Student: The target is a PadR N-terminal domain-containing transcription regulator from a Candidatus Aenigmatarchaeota archaeon: MFTLTELEKTVLLAVLVFAKGSLTTYITEQQLTVKFPIRKKILVREALKDLTKANLLEKDKKQQKYKLTKEGQQHASKLLHQGAKLWYLK

The starting design is an 89-residue minibinder: SEESSEEIREAIKELDSALDGDISDEELEKIKKKMEKRLKELKKLLEENEDDDETFYKIMYIEFMIEFFSFILEKRKKAKEEEAEEEEQ

Backbone model:
């Protein structure tokens, strides 16, 4: 059972949004880290490793870029629903 | 864990409808405007305590959701433009 940190949830959601839901679009590590303050960039890289280990992302063999897996897309969709419930629709 | 209340289930259905295109453009715009209002409030809170990670991640969540809803609205607009062009033939 995977328990994601808030940062990991945020990174996974970012990949969903940048890829526009696609399972075939790669998002570079740089595209992701630019959205975070410099103090968080190392943590973002660690989050990408953890998400890949959890089979929510798939890393390119040669480059620092990531795409969603089917499981990752489903998980990210749940994060959108939870976010909508917690803060944005009330 | 306790977040599986009836309100959570209903919010999930509403967002699922948005993802599947069941929610109207007007309703999506209303949701987006609510998120933009909340975003401004959270940014003011972050200015008071820049190391508040909880508020920072809420801001990031809302910014990403706004971007995703804007993407959905753009896709719907393009689909409507394509239908209008076909009807004018």
């Amino acid at each position: 059972m995977f328990t994601l940190t808030e940062l990991e949830k945020t990174v996974l959601l970012a990949v969903l949004v940048f890829a526009k839901g696609s399972l075939t679009t790669y998002i570079t590590e740089q595209q992701l880290t630019v959205k975070f303050p410099i103090r968080k960039k190392i943590l973002v890289r660690e989050a990408l490793k953890d998400l890949t280990k959890a089979n929510l992302l798939e890393k390119d063999k040669k480059q620092q870029k990531y795409k969603l897996t089917k499981e990752g897309q489903q998980h990210a969709s749940k994060l959108l629903h939870q976010g909508a419930k917690l803060w944005y629709l009330k | 864990s306790e977040e599986s209340s009836e309100e959570i289930r209903e919010a999930i259905k509403e967002l699922d409808s948005a993802l599947d295109g069941d929610i109207s453009d007007e309703e999506l715009e209303k949701i987006k405007k609510k998120m933009e209002k909340r975003l401004k409030e959270l940014k003011k809170l972050l200015e008071e305590n820049e190391d508040d990670d909880e508020t920072f991640y809420k801001i990031m969540y809302i910014e990403f959701m706004i971007e995703f809803f804007s993407f959905i609205l753009e896709k719907r607009k393009k689909a409507k433009e394509e239908e209008a062009e076909e009807e004018e033939q």

Where do they meet?

Tutor: The binder's third helix lays aromatic and methionine side chains across a largely hydrophobic target surface that includes Leu13, Val17, Phe36 and Leu80. The target's Glu6, Arg39 and Lys40 add charges to the site, and the binder's first two helices reach target Leu80 and Trp87. All structures and binding effects here are computed, not measured in a laboratory.

Student: In helix 1, binder Leu15 rests against target Leu80. What does L15F do?

Tutor: Predicted affinity is essentially unchanged. The phenylalanine meets the same leucine, so its extra bulk seems to add little. The starting design remains the current lead.

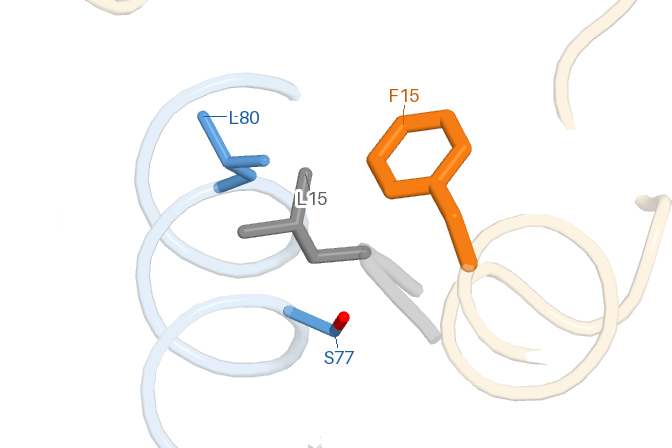
L15F beside target Ser77 and Leu80, with the old binder overlaid on the new pose, the old side chain gray, the new one orange and target residues blue. These views use one predicted model apiece and draw its polar contacts as dashes; the text follows the consensus of the predictions, so the two can differ.

Student: Binder Asp53, in helix 3, forms salt bridges with target Arg39 and Lys40. What about D53N?

Tutor: It is predicted to impair binding and is dropped. The variant cannot be placed reliably on the target, so its contacts are unknown. Asparagine is similar in size but neutral, which suggests that the negative charge matters beside those basic residues.

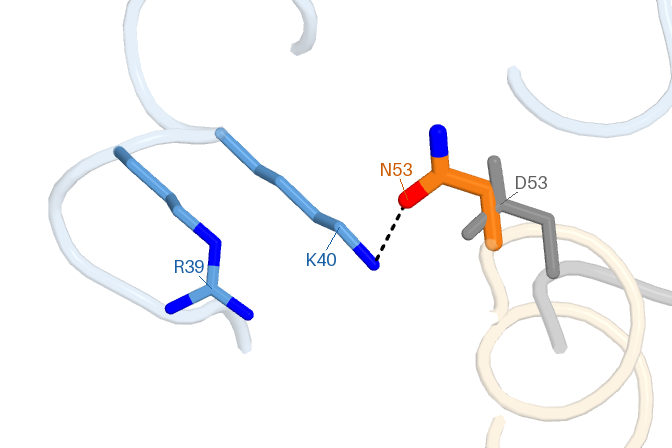
D53N with target Arg39 and Lys40.

Student: A variant combines E3P and L15M in helix 1 with E67W in helix 3. Binder Glu3 has no lasting partner, while Leu15 and Glu67 touch target Leu80 and Val17, respectively. How does it fare?

Tutor: It is level with the current lead by the score and is not kept. The proline reaches target Ser22, the methionine moves to target Leu16, and the tryptophan covers target Val17 and Lys20. Other contacts come and go, so gains and losses may cancel.

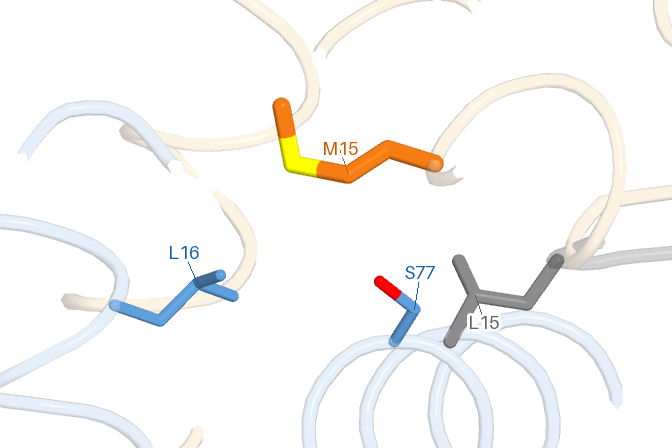
L15M near target Leu16 and Ser77, with the old binder overlaid on the new pose.

Student: What about E7R, L15F and M60L? Binder Glu7, in helix 1, lacks a steady contact, Leu15 meets target Leu80, and binder Met60, in helix 3, lies against target Lys35 and Phe36.

Tutor: Predicted binding holds steady, and the current lead stands. The arginine finds no partner, the phenylalanine stays on target Leu80, and the new leucine touches target Thr10 and Phe36. In this combination, position 60 apparently tolerates another hydrophobic residue of similar size.

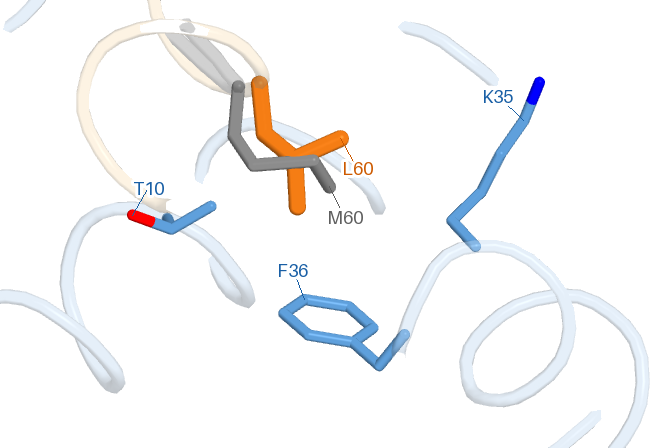
M60L among target Thr10, Lys35 and Phe36.

Student: And E7D, D16E and D51G? The first two replace helix 1 residues with no regular target contact, and binder Asp51, in a loop, only grazes target Arg39.

Tutor: There is no appreciable change in predicted affinity, so none is retained. No new residue engages the target consistently, and these positions probably contribute little.

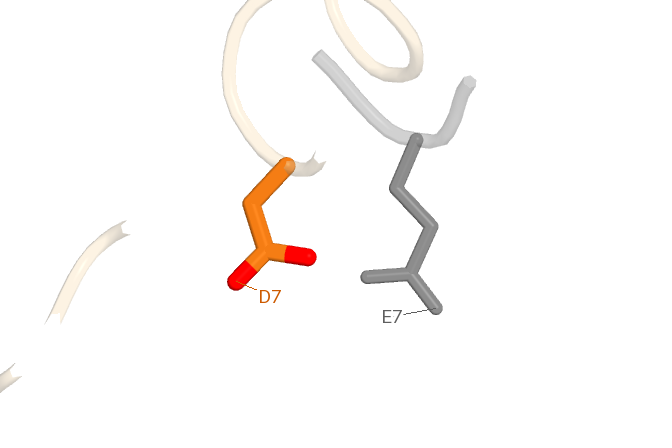
E7D, with the old binder overlaid on the new pose and no target residue near enough to draw.

Student: Binder Tyr61, in helix 3, leans on target Leu13. What happens with Y61R?

Tutor: Predicted affinity increases greatly, and this variant becomes the current lead. The arginine forms a salt bridge with target Glu6, hydrogen bonds to that residue's backbone and to target Thr10, and lies along target Lys9, Thr10 and Leu13. Its long stem likely preserves packing while its charged tip satisfies polar groups the tyrosine leaves unused. Elsewhere, binder Leu15, Glu27 and Ile31 gain contacts with target Ser77, Tyr88 and Ala84, respectively, although binder Phe56 leaves target Phe36.

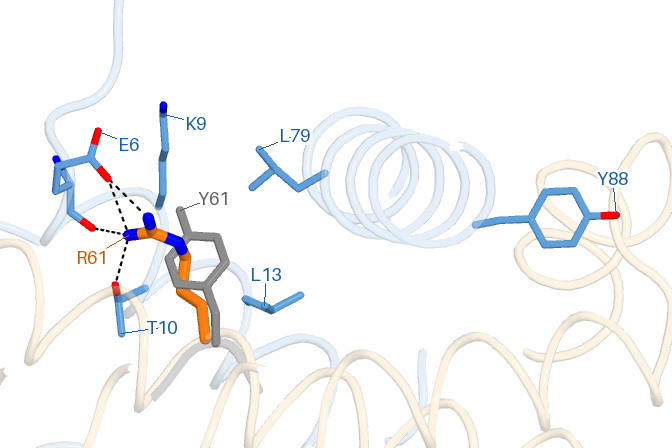
Y61R with target residues including Glu6, Lys9, Thr10 and Leu13.

Student: Binder Met60 now sits among target Thr10, Lys35 and Phe36. How does M60F compare?

Tutor: It is predicted to destabilize the complex severely, so methionine stays. No dependable bound arrangement emerges. Since leucine is tolerated in an earlier combination, the likely problem is a broad, rigid ring in a space suited to slimmer side chains.

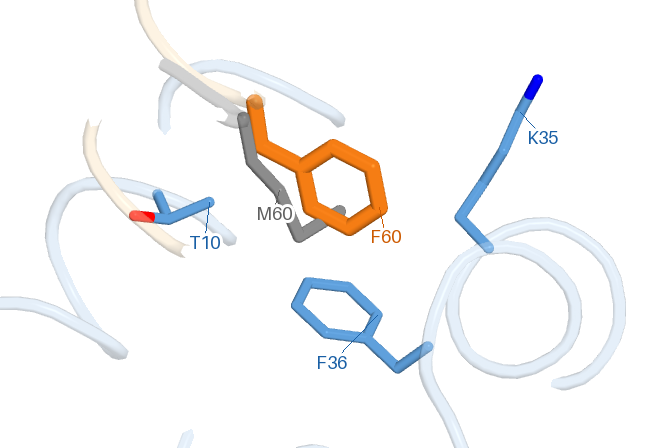
M60F with target Thr10, Lys35 and Phe36.

Student: In helix 2, binder Glu27 both touches target Tyr88 and hydrogen bonds to it. What does E27D do?

Tutor: Predicted binding is much the same, and the change is not adopted here. The shorter aspartate keeps the hydrogen bond but gives up the packing, which seems to count for little.

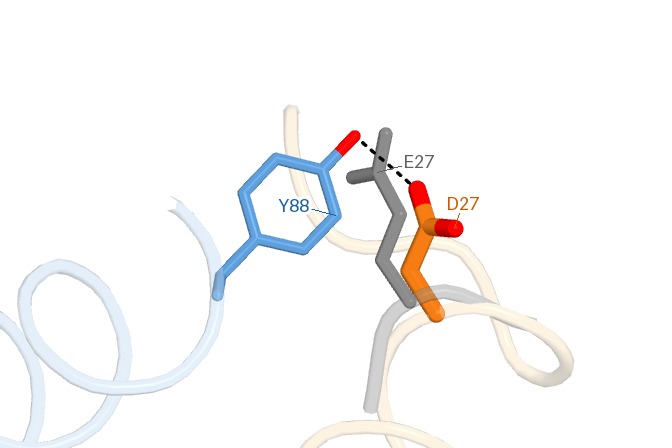
E27D beside target Tyr88.

Student: Consider A18L, K30E and F64L. Binder Ala18, in helix 1, has a backbone hydrogen bond with target His81. Binder Lys30, in helix 2, has no stable contact, and binder Phe64, in helix 3, covers target Leu13, Ala14 and Phe18.

Tutor: Together they are predicted to improve binding, and all three enter the current lead. Binder Leu18 settles against target Gln73 and Ser77, while binder Leu15 loses that serine. Binder Leu64 keeps the ring's partners and adds target Val17, and the new glutamate has no partner. Better packing by either leucine is plausible, but this variant cannot separate the effects.

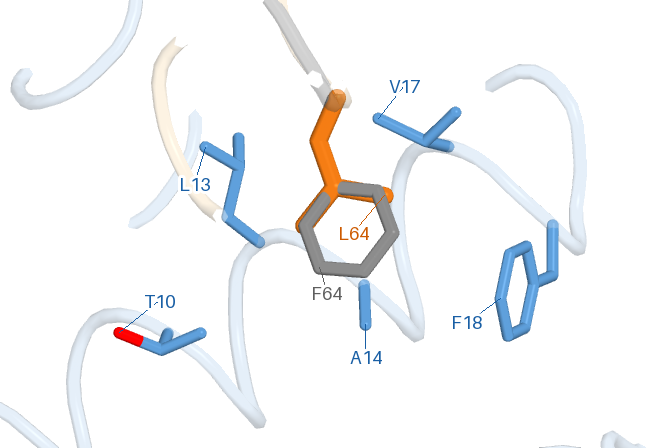
F64L among target Thr10, Leu13, Ala14, Val17 and Phe18.

Student: What about L19I, E27D and F56L? Binder Leu19, in helix 1, skims target His81, and binder Glu27 still meets target Tyr88. Binder Phe56, in helix 3, contacts target Phe36, Pro37 and Lys40 in the current lead.

Tutor: This variant is superior by the score, and all three changes carry forward. The isoleucine packs against target Leu80, the aspartate touches target Tyr88 without the hydrogen bond, and the leucine keeps only target Pro37. Binder Asp53 regains a salt bridge to target Arg39, while binder Tyr57 stops packing against target Lys40. E27D alone makes no difference in an earlier design, so the hydrophobic changes may matter more, though neither is isolated.

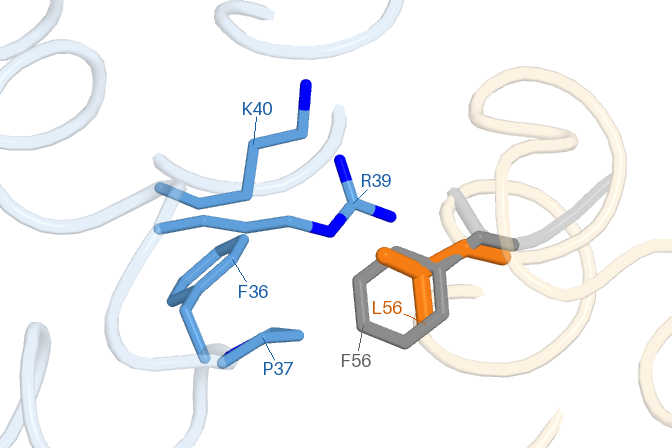
F56L with target Phe36, Pro37, Arg39 and Lys40.

Student: Binder Asp51 still brushes target Arg39 from its loop. Does D51E matter?

Tutor: Predicted affinity hardly moves, so aspartate stays. Despite its longer reach, glutamate also makes only a glancing contact, apparently without forming a useful charge pair.

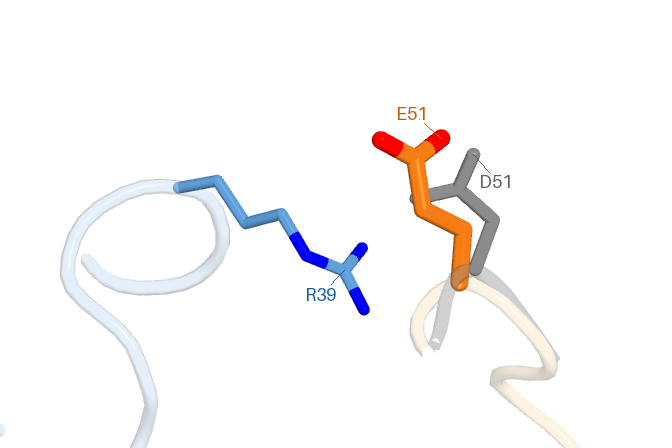
D51E near target Arg39.

Student: In helix 3, binder Phe71 lies against target Lys20. What follows from F71Y?

Tutor: The two designs are comparable by the score, and phenylalanine is kept. Tyrosine rests on the same lysine, suggesting that the ring supplies the contact and the hydroxyl adds little.

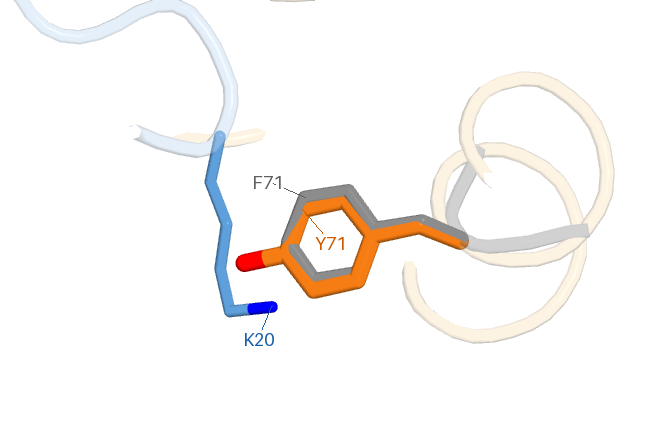
F71Y beside target Lys20.

Student: How about L18M, R61H and E67R? Binder Leu18 touches target Gln73 and has a backbone hydrogen bond with target Ser77. Binder Arg61 holds its network around target Glu6 and Thr10, and binder Glu67 meets target Val17.

Tutor: The combination is predicted to diminish binding and is set aside. The methionine contacts target Gly21, Gln73 and Ser77. The histidine retains packing and a hydrogen bond with target Thr10 but loses the rest of the network. Binder Arg67 touches target Val17 and Phe18, with its positive charge close to target Lys35. Both the lost salt bridge and this repulsion could contribute, but the blame cannot be divided.

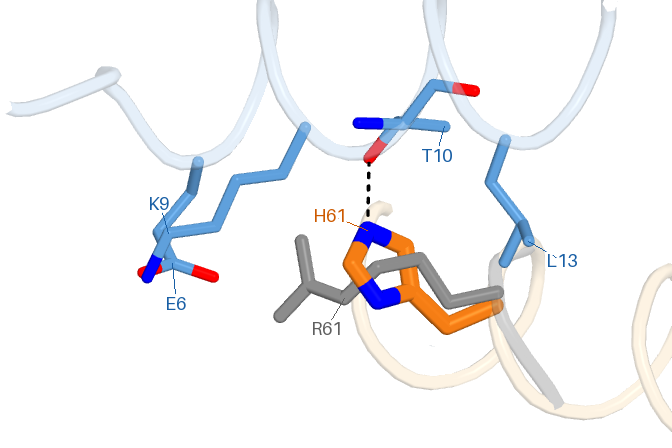
R61H with target Glu6, Lys9, Thr10 and Leu13.

Student: Binder Asp20, in a loop, sits against target His81. What does D20P do?

Tutor: The predicted stability of the complex is about the same, and the current lead stands. Proline touches target His81 and Ala84, so an added contact need not bring a benefit.

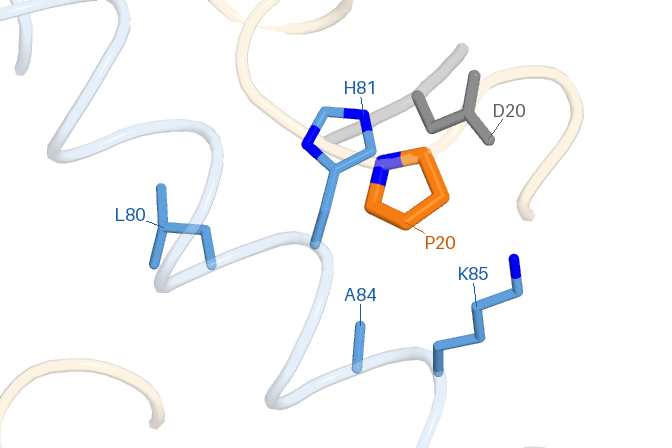
D20P near target Leu80, His81, Ala84 and Lys85.

Student: Take D53E, R61N and L64G, all in helix 3. The aspartate pairs with target Arg39 and Lys40, the arginine spans target Glu6, Lys9, Thr10 and Leu13, and the leucine covers target Leu13, Ala14, Val17 and Phe18.

Tutor: Predicted affinity decreases sharply, and the variant is discarded. The glutamate bridges only to target Lys40. The asparagine keeps target Thr10 and Leu13 but loses Glu6, and the glycine scarcely reaches target Val17. Lost charge pairs, an uncovered hydrophobic patch and glycine's tendency to loosen helices may all play a part.

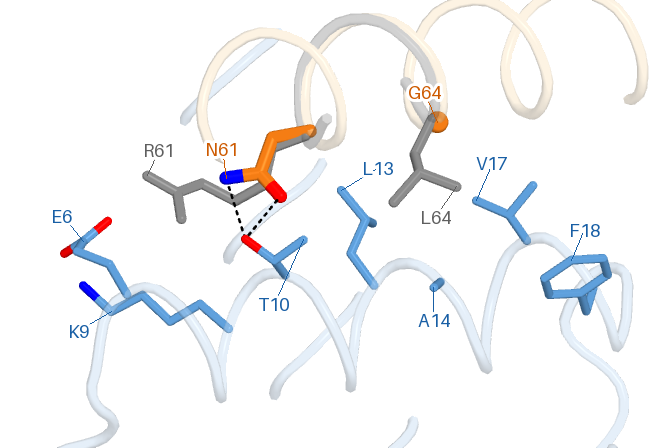
R61N and L64G with target Glu6, Lys9, Thr10, Leu13, Ala14, Val17 and Phe18.

Student: Binder Ser17, in helix 1, has a faint contact with target Ser77. What about S17D?

Tutor: It leaves predicted binding about where it is and is not carried forward. Aspartate is just as marginal there, probably too peripheral for its charge to count.

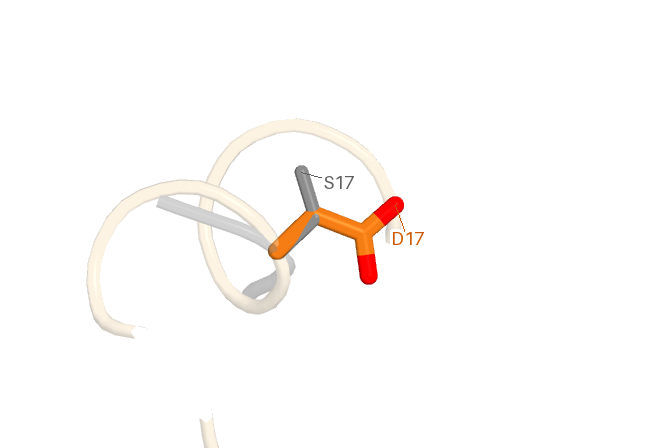
S17D, with no target residue close enough to show.

Student: Back at binder Asp20, which rests on target His81, what does D20G do?

Tutor: It is predicted to boost binding and joins the current lead. Glycine only grazes that histidine, so the contacts do not explain the gain. It may allow a loop shape that is difficult for both aspartate and proline.

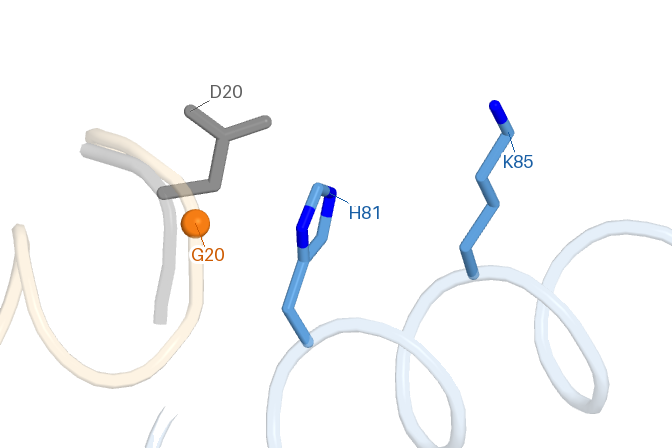
D20G near target His81 and Lys85.

Student: Binder Phe71 still contacts target Lys20. How does F71Y fare in this setting?

Tutor: Again predicted affinity shows no real shift, and phenylalanine stays. Tyrosine makes the same contact, so the two rings appear interchangeable.

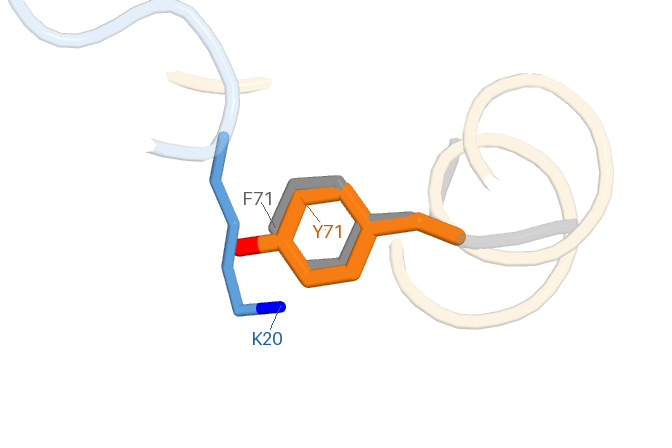
F71Y with target Lys20.

Student: Which design is best overall?

Tutor: The one carrying A18L, L19I, D20G, E27D, K30E, F56L, Y61R and F64L. It is far superior to the start by the score, and its interface is modelled with confidence.

Its sequence is: SEESSEEIREAIKELDSLIGGDISDEDLEEIKKKMEKRLKELKKLLEENEDDDETLYKIMRIELMIEFFSFILEKRKKAKEEEAEEEEQ

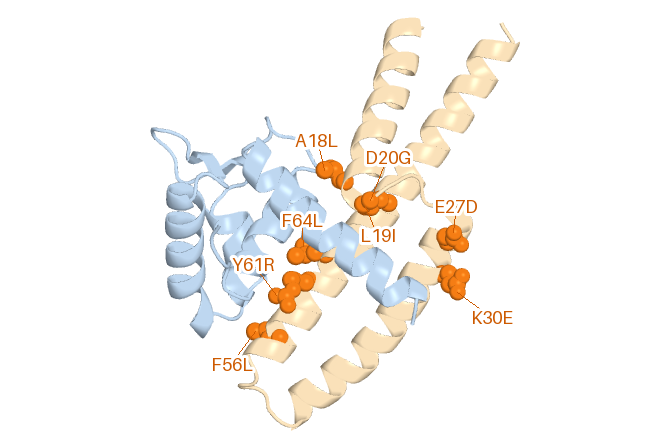
The whole final complex, with the target pale blue, the binder pale orange and side chains that differ from the start as orange spheres.

Student: What does this target want from a binder?

Tutor: The predictions favor a third helix that combines hydrophobic packing with well-placed charges. The clearest evidence is for binder Arg61, reaching target Glu6 and Thr10, and binder Asp53, pairing with target Arg39 and Lys40. They also favor medium-sized hydrophobic side chains at binder positions 56, 60 and 64, though the leucines at 56 and 64 are supported only in combinations. The binder's aromatic Tyr57, Phe68 and Phe71 extend that face.

Around it, the favored design sets binder Leu18 and Ile19 against target Gln73 and Leu80, again on combined evidence, and has glycine at loop position 20. Its second helix covers target Trp87 and Tyr88.

On the binder, the predictions argue against neutralizing position 53 or putting phenylalanine at 60. Less directly, they discourage shortening Arg61, stripping the side chain from position 64, or placing a positive charge at 67 beside target Lys35.